Side-chain swaps in a nanobody against a bacterial transporter

The target is a bacterial transporter, possibly just one domain of it: MTQQQPNNPLHGITLEALLTELVKQYGWEELARRVNINCFKNDPSIKSSLKFLRRTPWARTQVEALYLRLKNGPWHR

The starting nanobody, numbered sequentially along its chain, is: EVQLLESGGGEVQPGGSLRLSCAASGFTGRYVGDSWYRQAPGKQREWVSTIYSDGSTDYAESVKGRFTISRDNAKNTLYLQMSSLRAEDTAVYYCAKYVSPEDGGEDYLYGYWGQGTLVTVKP

Predicted structure:
Amino acid sequence: MTQQQPNNPLHGITLEALLTELVKQYGWEELARRVNINCFKNDPSIKSSLKFLRRTPWARTQVEALYLRLKNGPWHR
Amino acid sequence: EVQLLESGGGEVQPGGSLRLSCAASGFTGRYVGDSWYRQAPGKQREWVSTIYSDGSTDYAESVKGRFTISRDNAKNTLYLQMSSLRAEDTAVYYCAKYVSPEDGGEDYLYGYWGQGTLVTVKP
């Protein structure tokens, strides 16, 4: 058997990886509309956003929920 | 210890209804979302529905309008109300819960599976 792990919990995805994918799919402007965070609006970068999210649990939760929507929503093939 | 326990599966006639439950215990961290998945014999596990921390919901097209996901925070229990059941809904149904570290010391999103409950819709 090739893979015995469930394919589908997003167990162990890093915050950097999920944020990188979100930026690729939405871009910073749309991310800022969906999650109202200044670091997505003003001089955004992966590094500055990660620093903020690691210190700001409410924001991190919203970003992580948006990632679940991306992976499990209607665009999921 | 972390546990997810599905229940409520069983046999039903086509057009029938069932309500699945998923009791969660032992979780720490911030709640991100809950999902239902299902797996028919010999097939890959497929996504059914998700409820998110903000209360919004999404459904797979094959179940939209027939299934309703909900959560009772006081009981820490996830539900899937299934109606207008069809033979193709026959599967083992799994719940999943996603949480994030409370203090941000770890960078990971954590997801967990339950053990599954069988739903059989008679042909």

Every structure and outcome here is a computed prediction, and none comes from an experiment.

The first mutant, Val32Phe + Ser100Lys, is predicted to weaken binding greatly. The binder's Val32 rests against target Glu64, Ala65 and Leu68, while Ser100 hydrogen-bonds to target Arg60 and Glu64. Larger side chains may crowd this helix, but the mutant has no reliable pose to inspect.

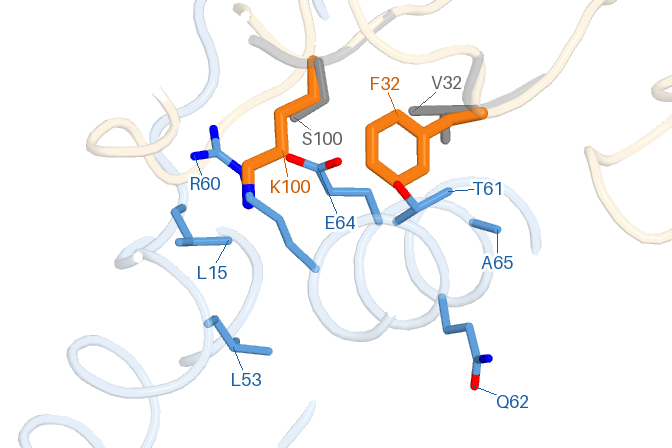
Val32Phe + Ser100Lys on the earlier pose, with old side chains gray, new ones orange, and target residues including Arg60 and Glu64 blue. Dashes in these pictures mark polar contacts in a single prediction; the text follows the consensus of the predictions, so the two can differ.

With Pro101Ile + Asp103Tyr, the modelled interface improves, making this the best design so far. Neither new CDR3 residue holds a steady contact, so the effect is probably indirect. The pose shifts, binder Leu109 reaches target Tyr67, and the salt bridge to target Arg54 passes from binder Asp107 to Glu106.

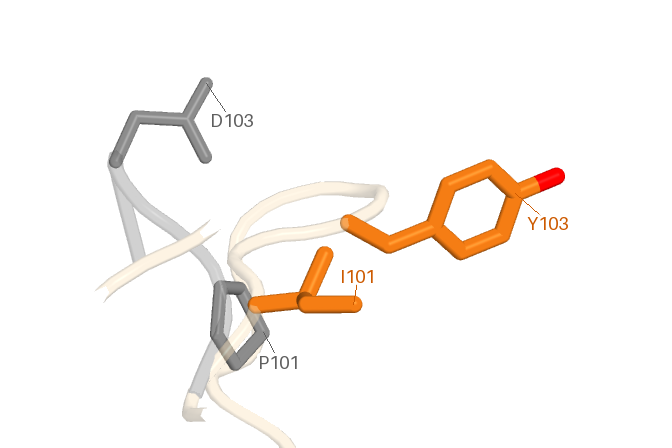
Pro101Ile + Asp103Tyr, with the old binder laid onto the new pose and no target residue close enough to draw.

Tyr52Asp + Glu106Asp ranks worse than that design. Binder position 52 trades aromatic packing against target Ala65 and Arg69 for a salt bridge to Arg69, while position 106 keeps its bridge to target Arg54. The added charge pair may not repay the lost packing.

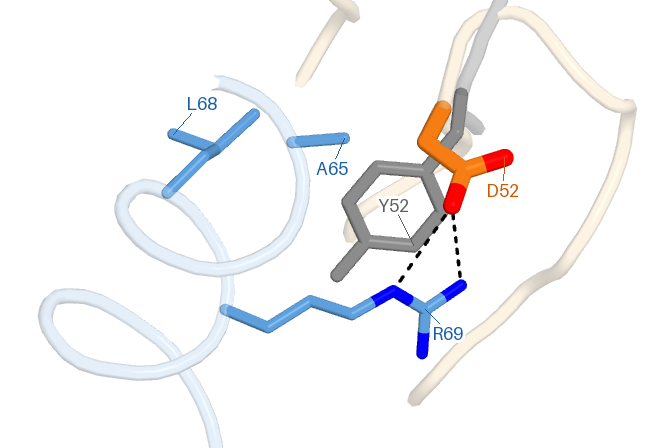
Tyr52Asp beside target Ala65, Leu68 and Arg69.

Predicted binding is much weaker for Asp58His + Gly111Glu, which cannot be placed with confidence. One swap removes the acid paired with target Arg69. The other puts a charged side chain where glycine grazes target Pro9 and Leu10. Either could be responsible.

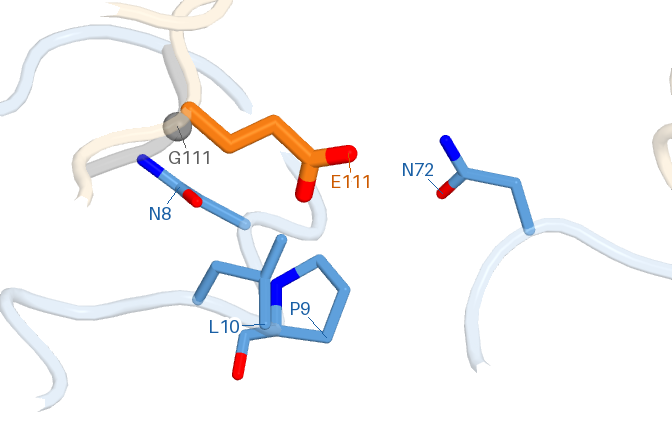
Gly111Glu near target Asn8, Pro9 and Leu10.

Ser100Arg + Tyr110His reduces predicted binding. The arginine forms a salt bridge with target Glu64 but also approaches target Arg60, where like charges may repel. At binder position 110, histidine keeps the contact with target Gly12 but loses His11, and the pose moves.

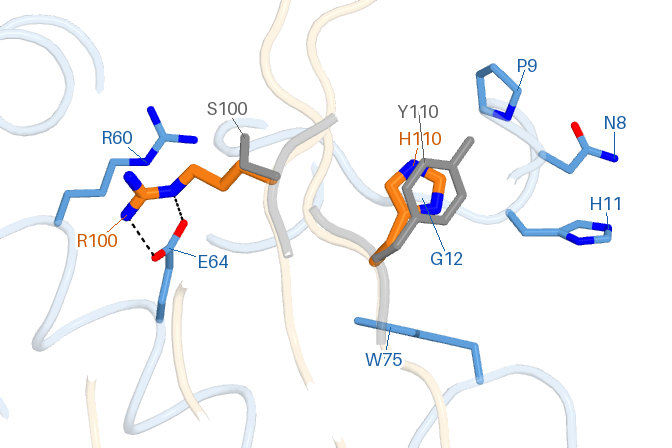
Ser100Arg + Tyr110His near target His11, Gly12, Arg60 and Glu64, with the old binder laid onto the new pose.

The modelled interface deteriorates sharply with Tyr98Leu + Asp107Arg, leaving no dependable pose. Binder Tyr98 normally lies against target Leu68, and Asp107 pairs with target Arg60. Reversing that charge is a plausible cause, though the lost ring may matter too.

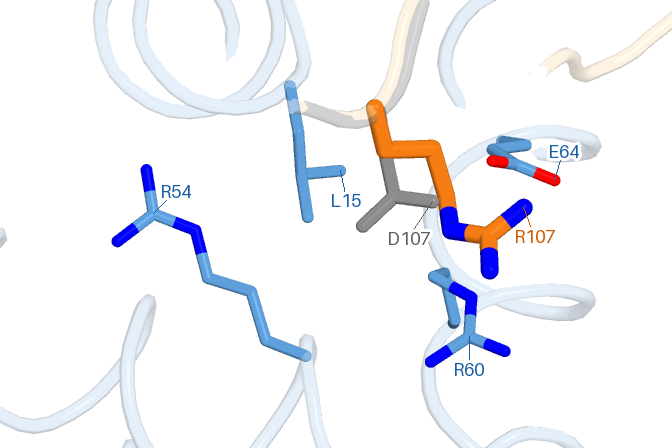
Asp107Arg among target Leu15, Arg54, Arg60 and Glu64.

Ser35Ala + Ser100Arg ranks far worse. The arginine again meets both target Glu64 and Arg60, while alanine loses a faint contact with target Asn72. The binder shifts and its Asp107 loses a backbone hydrogen bond to target Leu15, which may deepen the penalty.

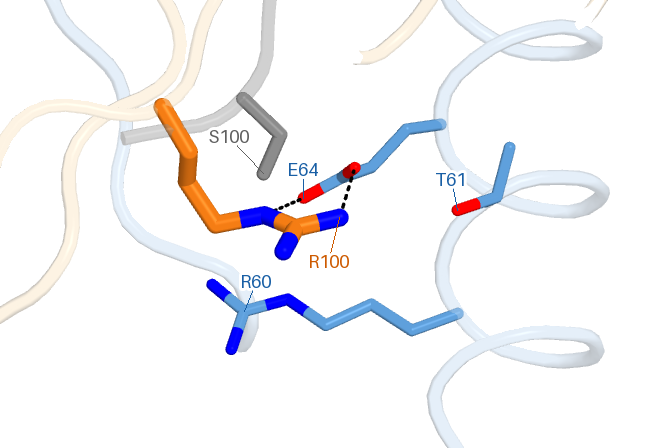
Ser100Arg beside target Arg60, Thr61 and Glu64.

Arg30Ser + Tyr52Asn + Tyr108Val + Leu109Trp is predicted to weaken binding severely. Beforehand, binder Arg30 bonds to target Thr61 and Glu64, the tyrosines cover target Ala65, Arg69 and Thr14, and Leu109 nestles among target Ile13, Leu18 and Tyr67. Tryptophan may be too large there, but with four swaps and no trustworthy pose, the cause stays open.

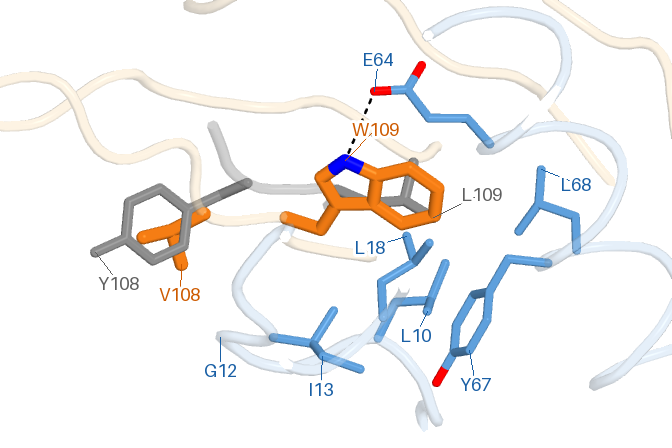
Tyr108Val + Leu109Trp near target Ile13, Leu18 and Tyr67.

Predicted binding is improved by Asp107Gly + Tyr110Phe, and both swaps carry forward. Glycine keeps the backbone bond to target Leu15 but gives up the salt bridge to target Arg60, which instead engages binder Ser100, Ile101 and Glu102. Phenylalanine stays against target Gly12 without needing a hydroxyl. Neither swap can be credited alone.

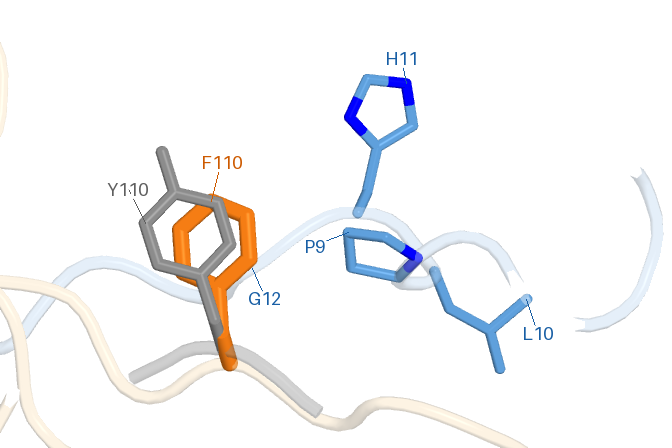
Tyr110Phe beside target Pro9, Leu10, His11 and Gly12.

Gly33Ala + Thr50Gln + Tyr52Phe + Gly107Asp is predicted to strengthen binding and becomes the best design so far. The restored aspartate bridges both target Arg54 and Arg60, and the longer glutamine hydrogen-bonds to target Asn72. Binder Phe52 preserves the ring's contacts, while Ala33 brushes target Leu68. The new polar bonds plausibly help, although the four contributions cannot be separated.

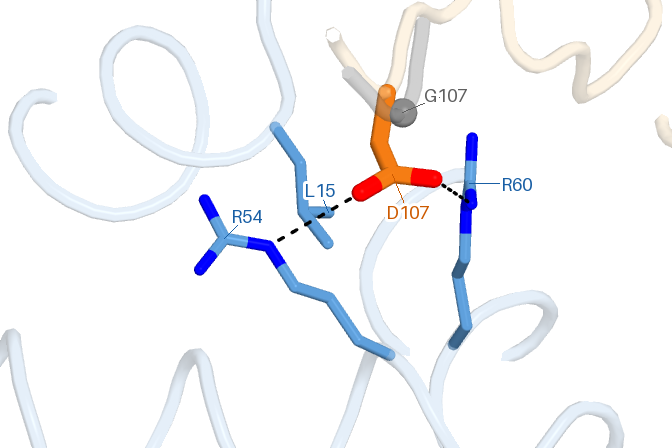
Gly107Asp with target Leu15, Arg54 and Arg60.

For Val32Met + Leu109Asn, predicted binding is far weaker. Binder Leu109 fits against target Leu18, Glu64, Tyr67 and Leu68, and asparagine loses all four while still bonding through its backbone. A polar amide probably suits this largely hydrophobic patch poorly. Methionine adds contact with target Leu10 as the pose shifts.

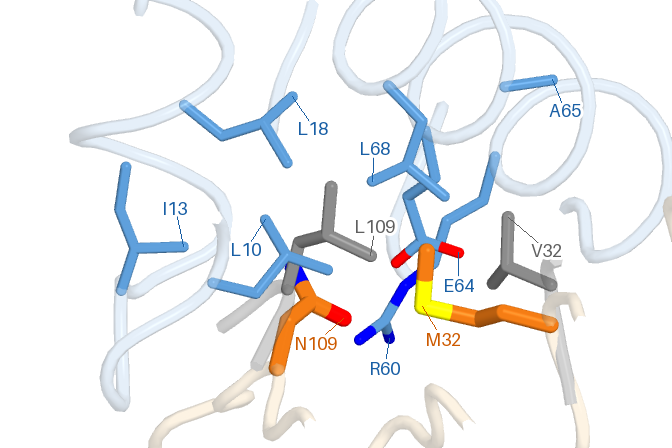
Val32Met + Leu109Asn among target Leu10, Leu18, Glu64 and Leu68.

With Ser100Arg + Ile101Arg + Phe110Gly + Tyr112Phe, the modelled interface deteriorates greatly. Both new arginines lie near target Arg60, suggesting repulsion, and binder position 101 loses its backbone bond to that residue. Glycine removes the ring covering target Gly12, while position 112 remains peripheral.

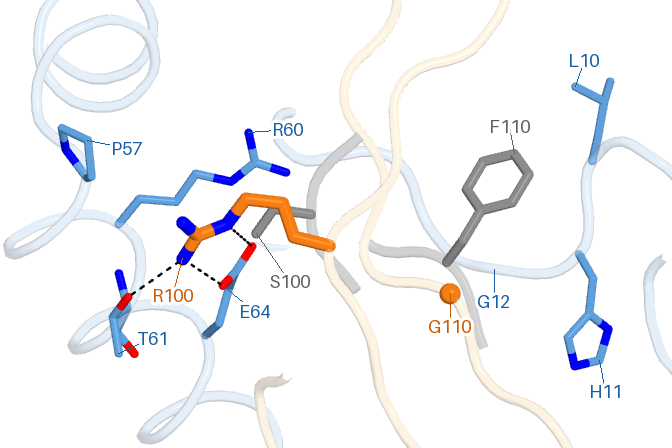
Ser100Arg + Phe110Gly near target Gly12, Arg60 and Glu64.

Gln50Thr + Ile101Val leaves predicted binding essentially unchanged and is not kept. Valine preserves the backbone bond to target Arg60. Threonine loses hold of target Asn72, but binder Tyr37 gains packing there, so the glutamine's bond appears dispensable.

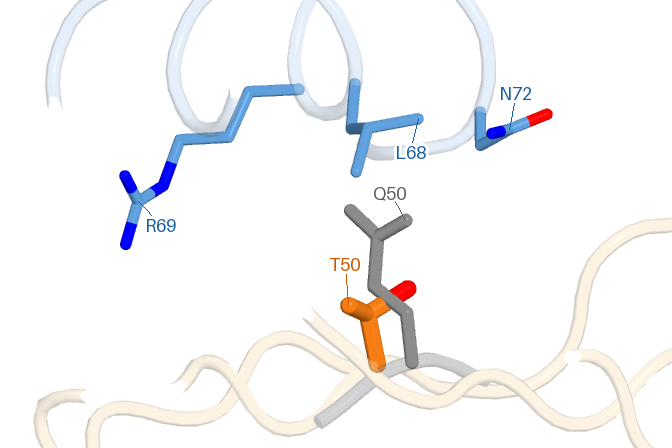
Gln50Thr beside target Leu68, Arg69 and Asn72.

Phe52Tyr + Leu109Ile ranks much worse. Both positions lose target Leu68, and isoleucine also leaves target Tyr67 for Leu10 and Ile13. Two backbone bonds to target Arg60 disappear. Since earlier designs tolerate Tyr52, isoleucine's branching next to the backbone is the likelier cause, though it is not tested alone.

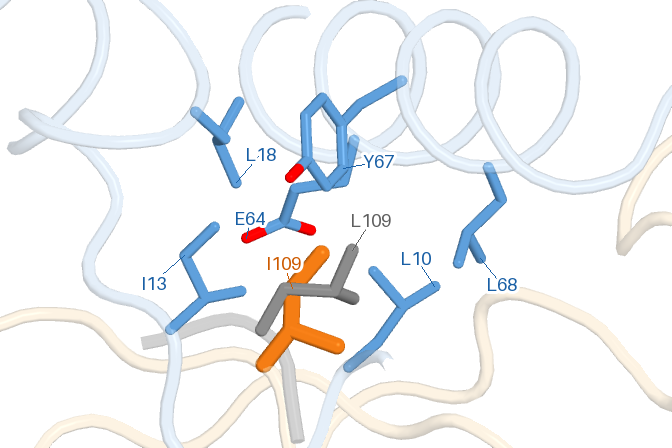
Leu109Ile among target Leu10, Ile13, Tyr67 and Leu68.

Predicted binding is greatly reduced by Ser56Pro + Asp58Tyr + Phe110Tyr + Gly111Glu. Target Arg69 loses its bond to serine and its salt bridge, although binder Tyr58 hydrogen-bonds to it. Binder Tyr110 gains contacts with target Asn8 and Pro9, but Glu111 loses glycine's backbone bond to target Leu10. The shifted pose suggests little room for that side chain.

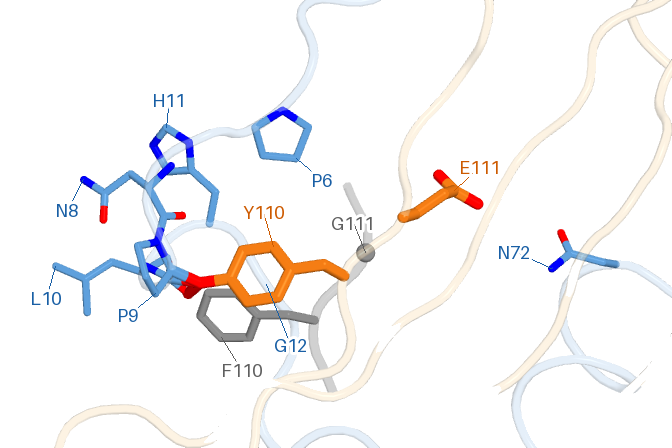
Phe110Tyr + Gly111Glu along target Asn8 through Gly12.

Ser100Glu + Tyr112Met is predicted to weaken binding. Glutamate mirrors the arginine problem, pairing with target Arg60 while sitting near the like charge of target Glu64. Methionine gains packing against target Asn8, but binder Asp107 loses its bridge to target Arg54.

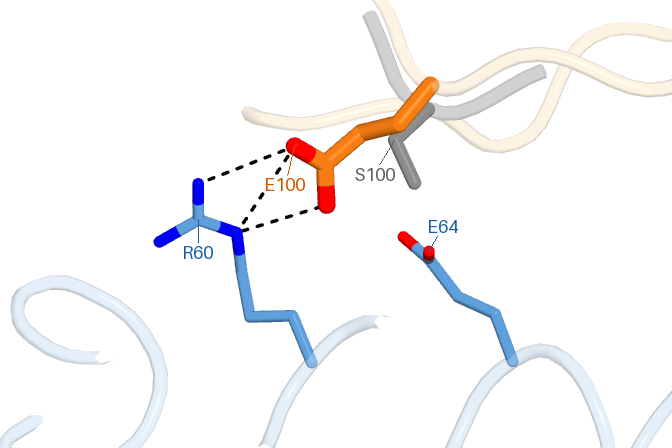
Ser100Glu with target Arg60 and Glu64.

Gln50Thr + Ser56Gly + Phe110Tyr + Gly111Glu ranks far worse. Hydrogen bonds to target Asn72 and Arg69 vanish, and despite new bonds from binder Tyr110, position 111 again loses its backbone link to target Leu10. Every mutant containing Gly111Glu fares very poorly, which implicates the swap without isolating it.

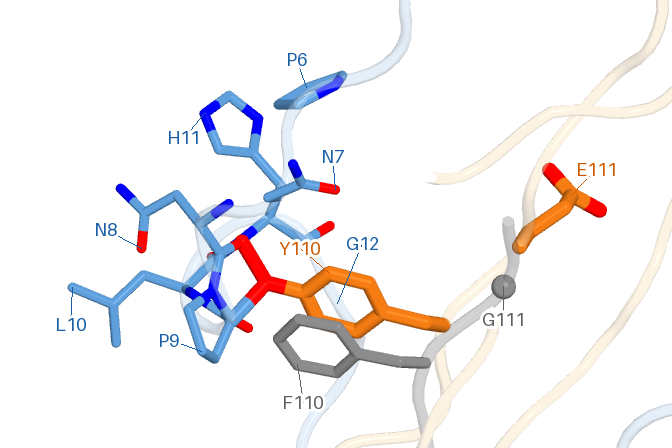
Phe110Tyr + Gly111Glu along target Pro6 through Gly12.

Predicted binding is about the same with Asp58His + Ser100Pro, so the best design so far stands. The salt bridge to target Arg69 and the hydrogen bond to target Glu64 both go, perhaps offset by binder Val32 settling against target Ala65 and Leu68. Tolerance of His58 here casts further suspicion on its earlier partner, Gly111Glu.

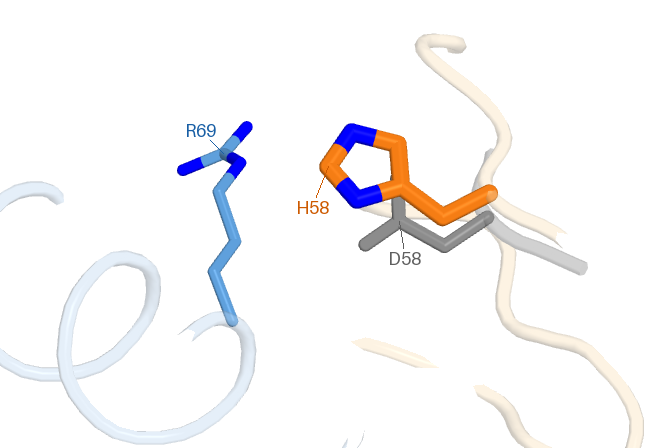
Asp58His beside target Arg69.

The best design overall carries Gly33Ala + Thr50Gln + Tyr52Phe + Pro101Ile + Asp103Tyr + Tyr110Phe. It ranks far better than the start and has a confidently predicted interface. Its sequence is: EVQLLESGGGEVQPGGSLRLSCAASGFTGRYVADSWYRQAPGKQREWVSQIFSDGSTDYAESVKGRFTISRDNAKNTLYLQMSSLRAEDTAVYYCAKYVSIEYGGEDYLFGYWGQGTLVTVKP

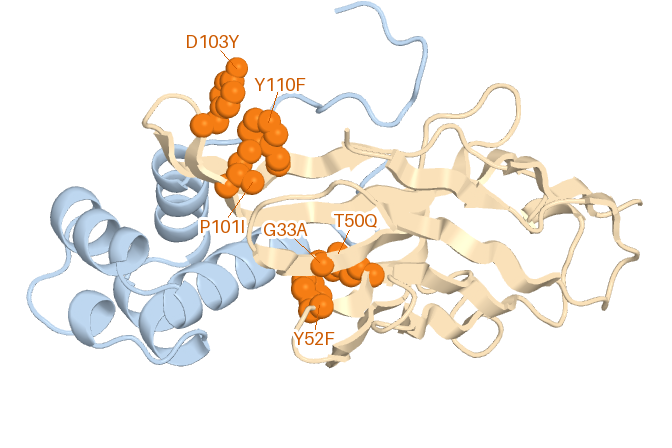
The final complex, with the target pale blue, the binder pale orange and side chains that differ from the start as orange spheres.

The predictions favor a binder whose CDR3 runs backbone to backbone with the target, with positions 107, 109 and 111 bonding to target Leu15, Ile13 and Leu10. They prefer leucine at 109 for the hydrophobic patch, phenylalanine at 110 over target Gly12, and glycine at 111. Aspartate at 107 suits target Arg54 and Arg60, though glycine is tolerated. Along the target helix, the favored design keeps a compact Val32, aromatic rings at 52 and 98, and a small, uncharged residue at 100. The polar contacts from binder positions 50 and 58 appear more negotiable.

The models disfavor either charge at binder position 100, arginine at 107, glutamate at 111, larger residues at 32, small polar residues at 52, and every replacement tried for Leu109, even isoleucine. Because the swaps come in groups, each of these preferences remains an inference.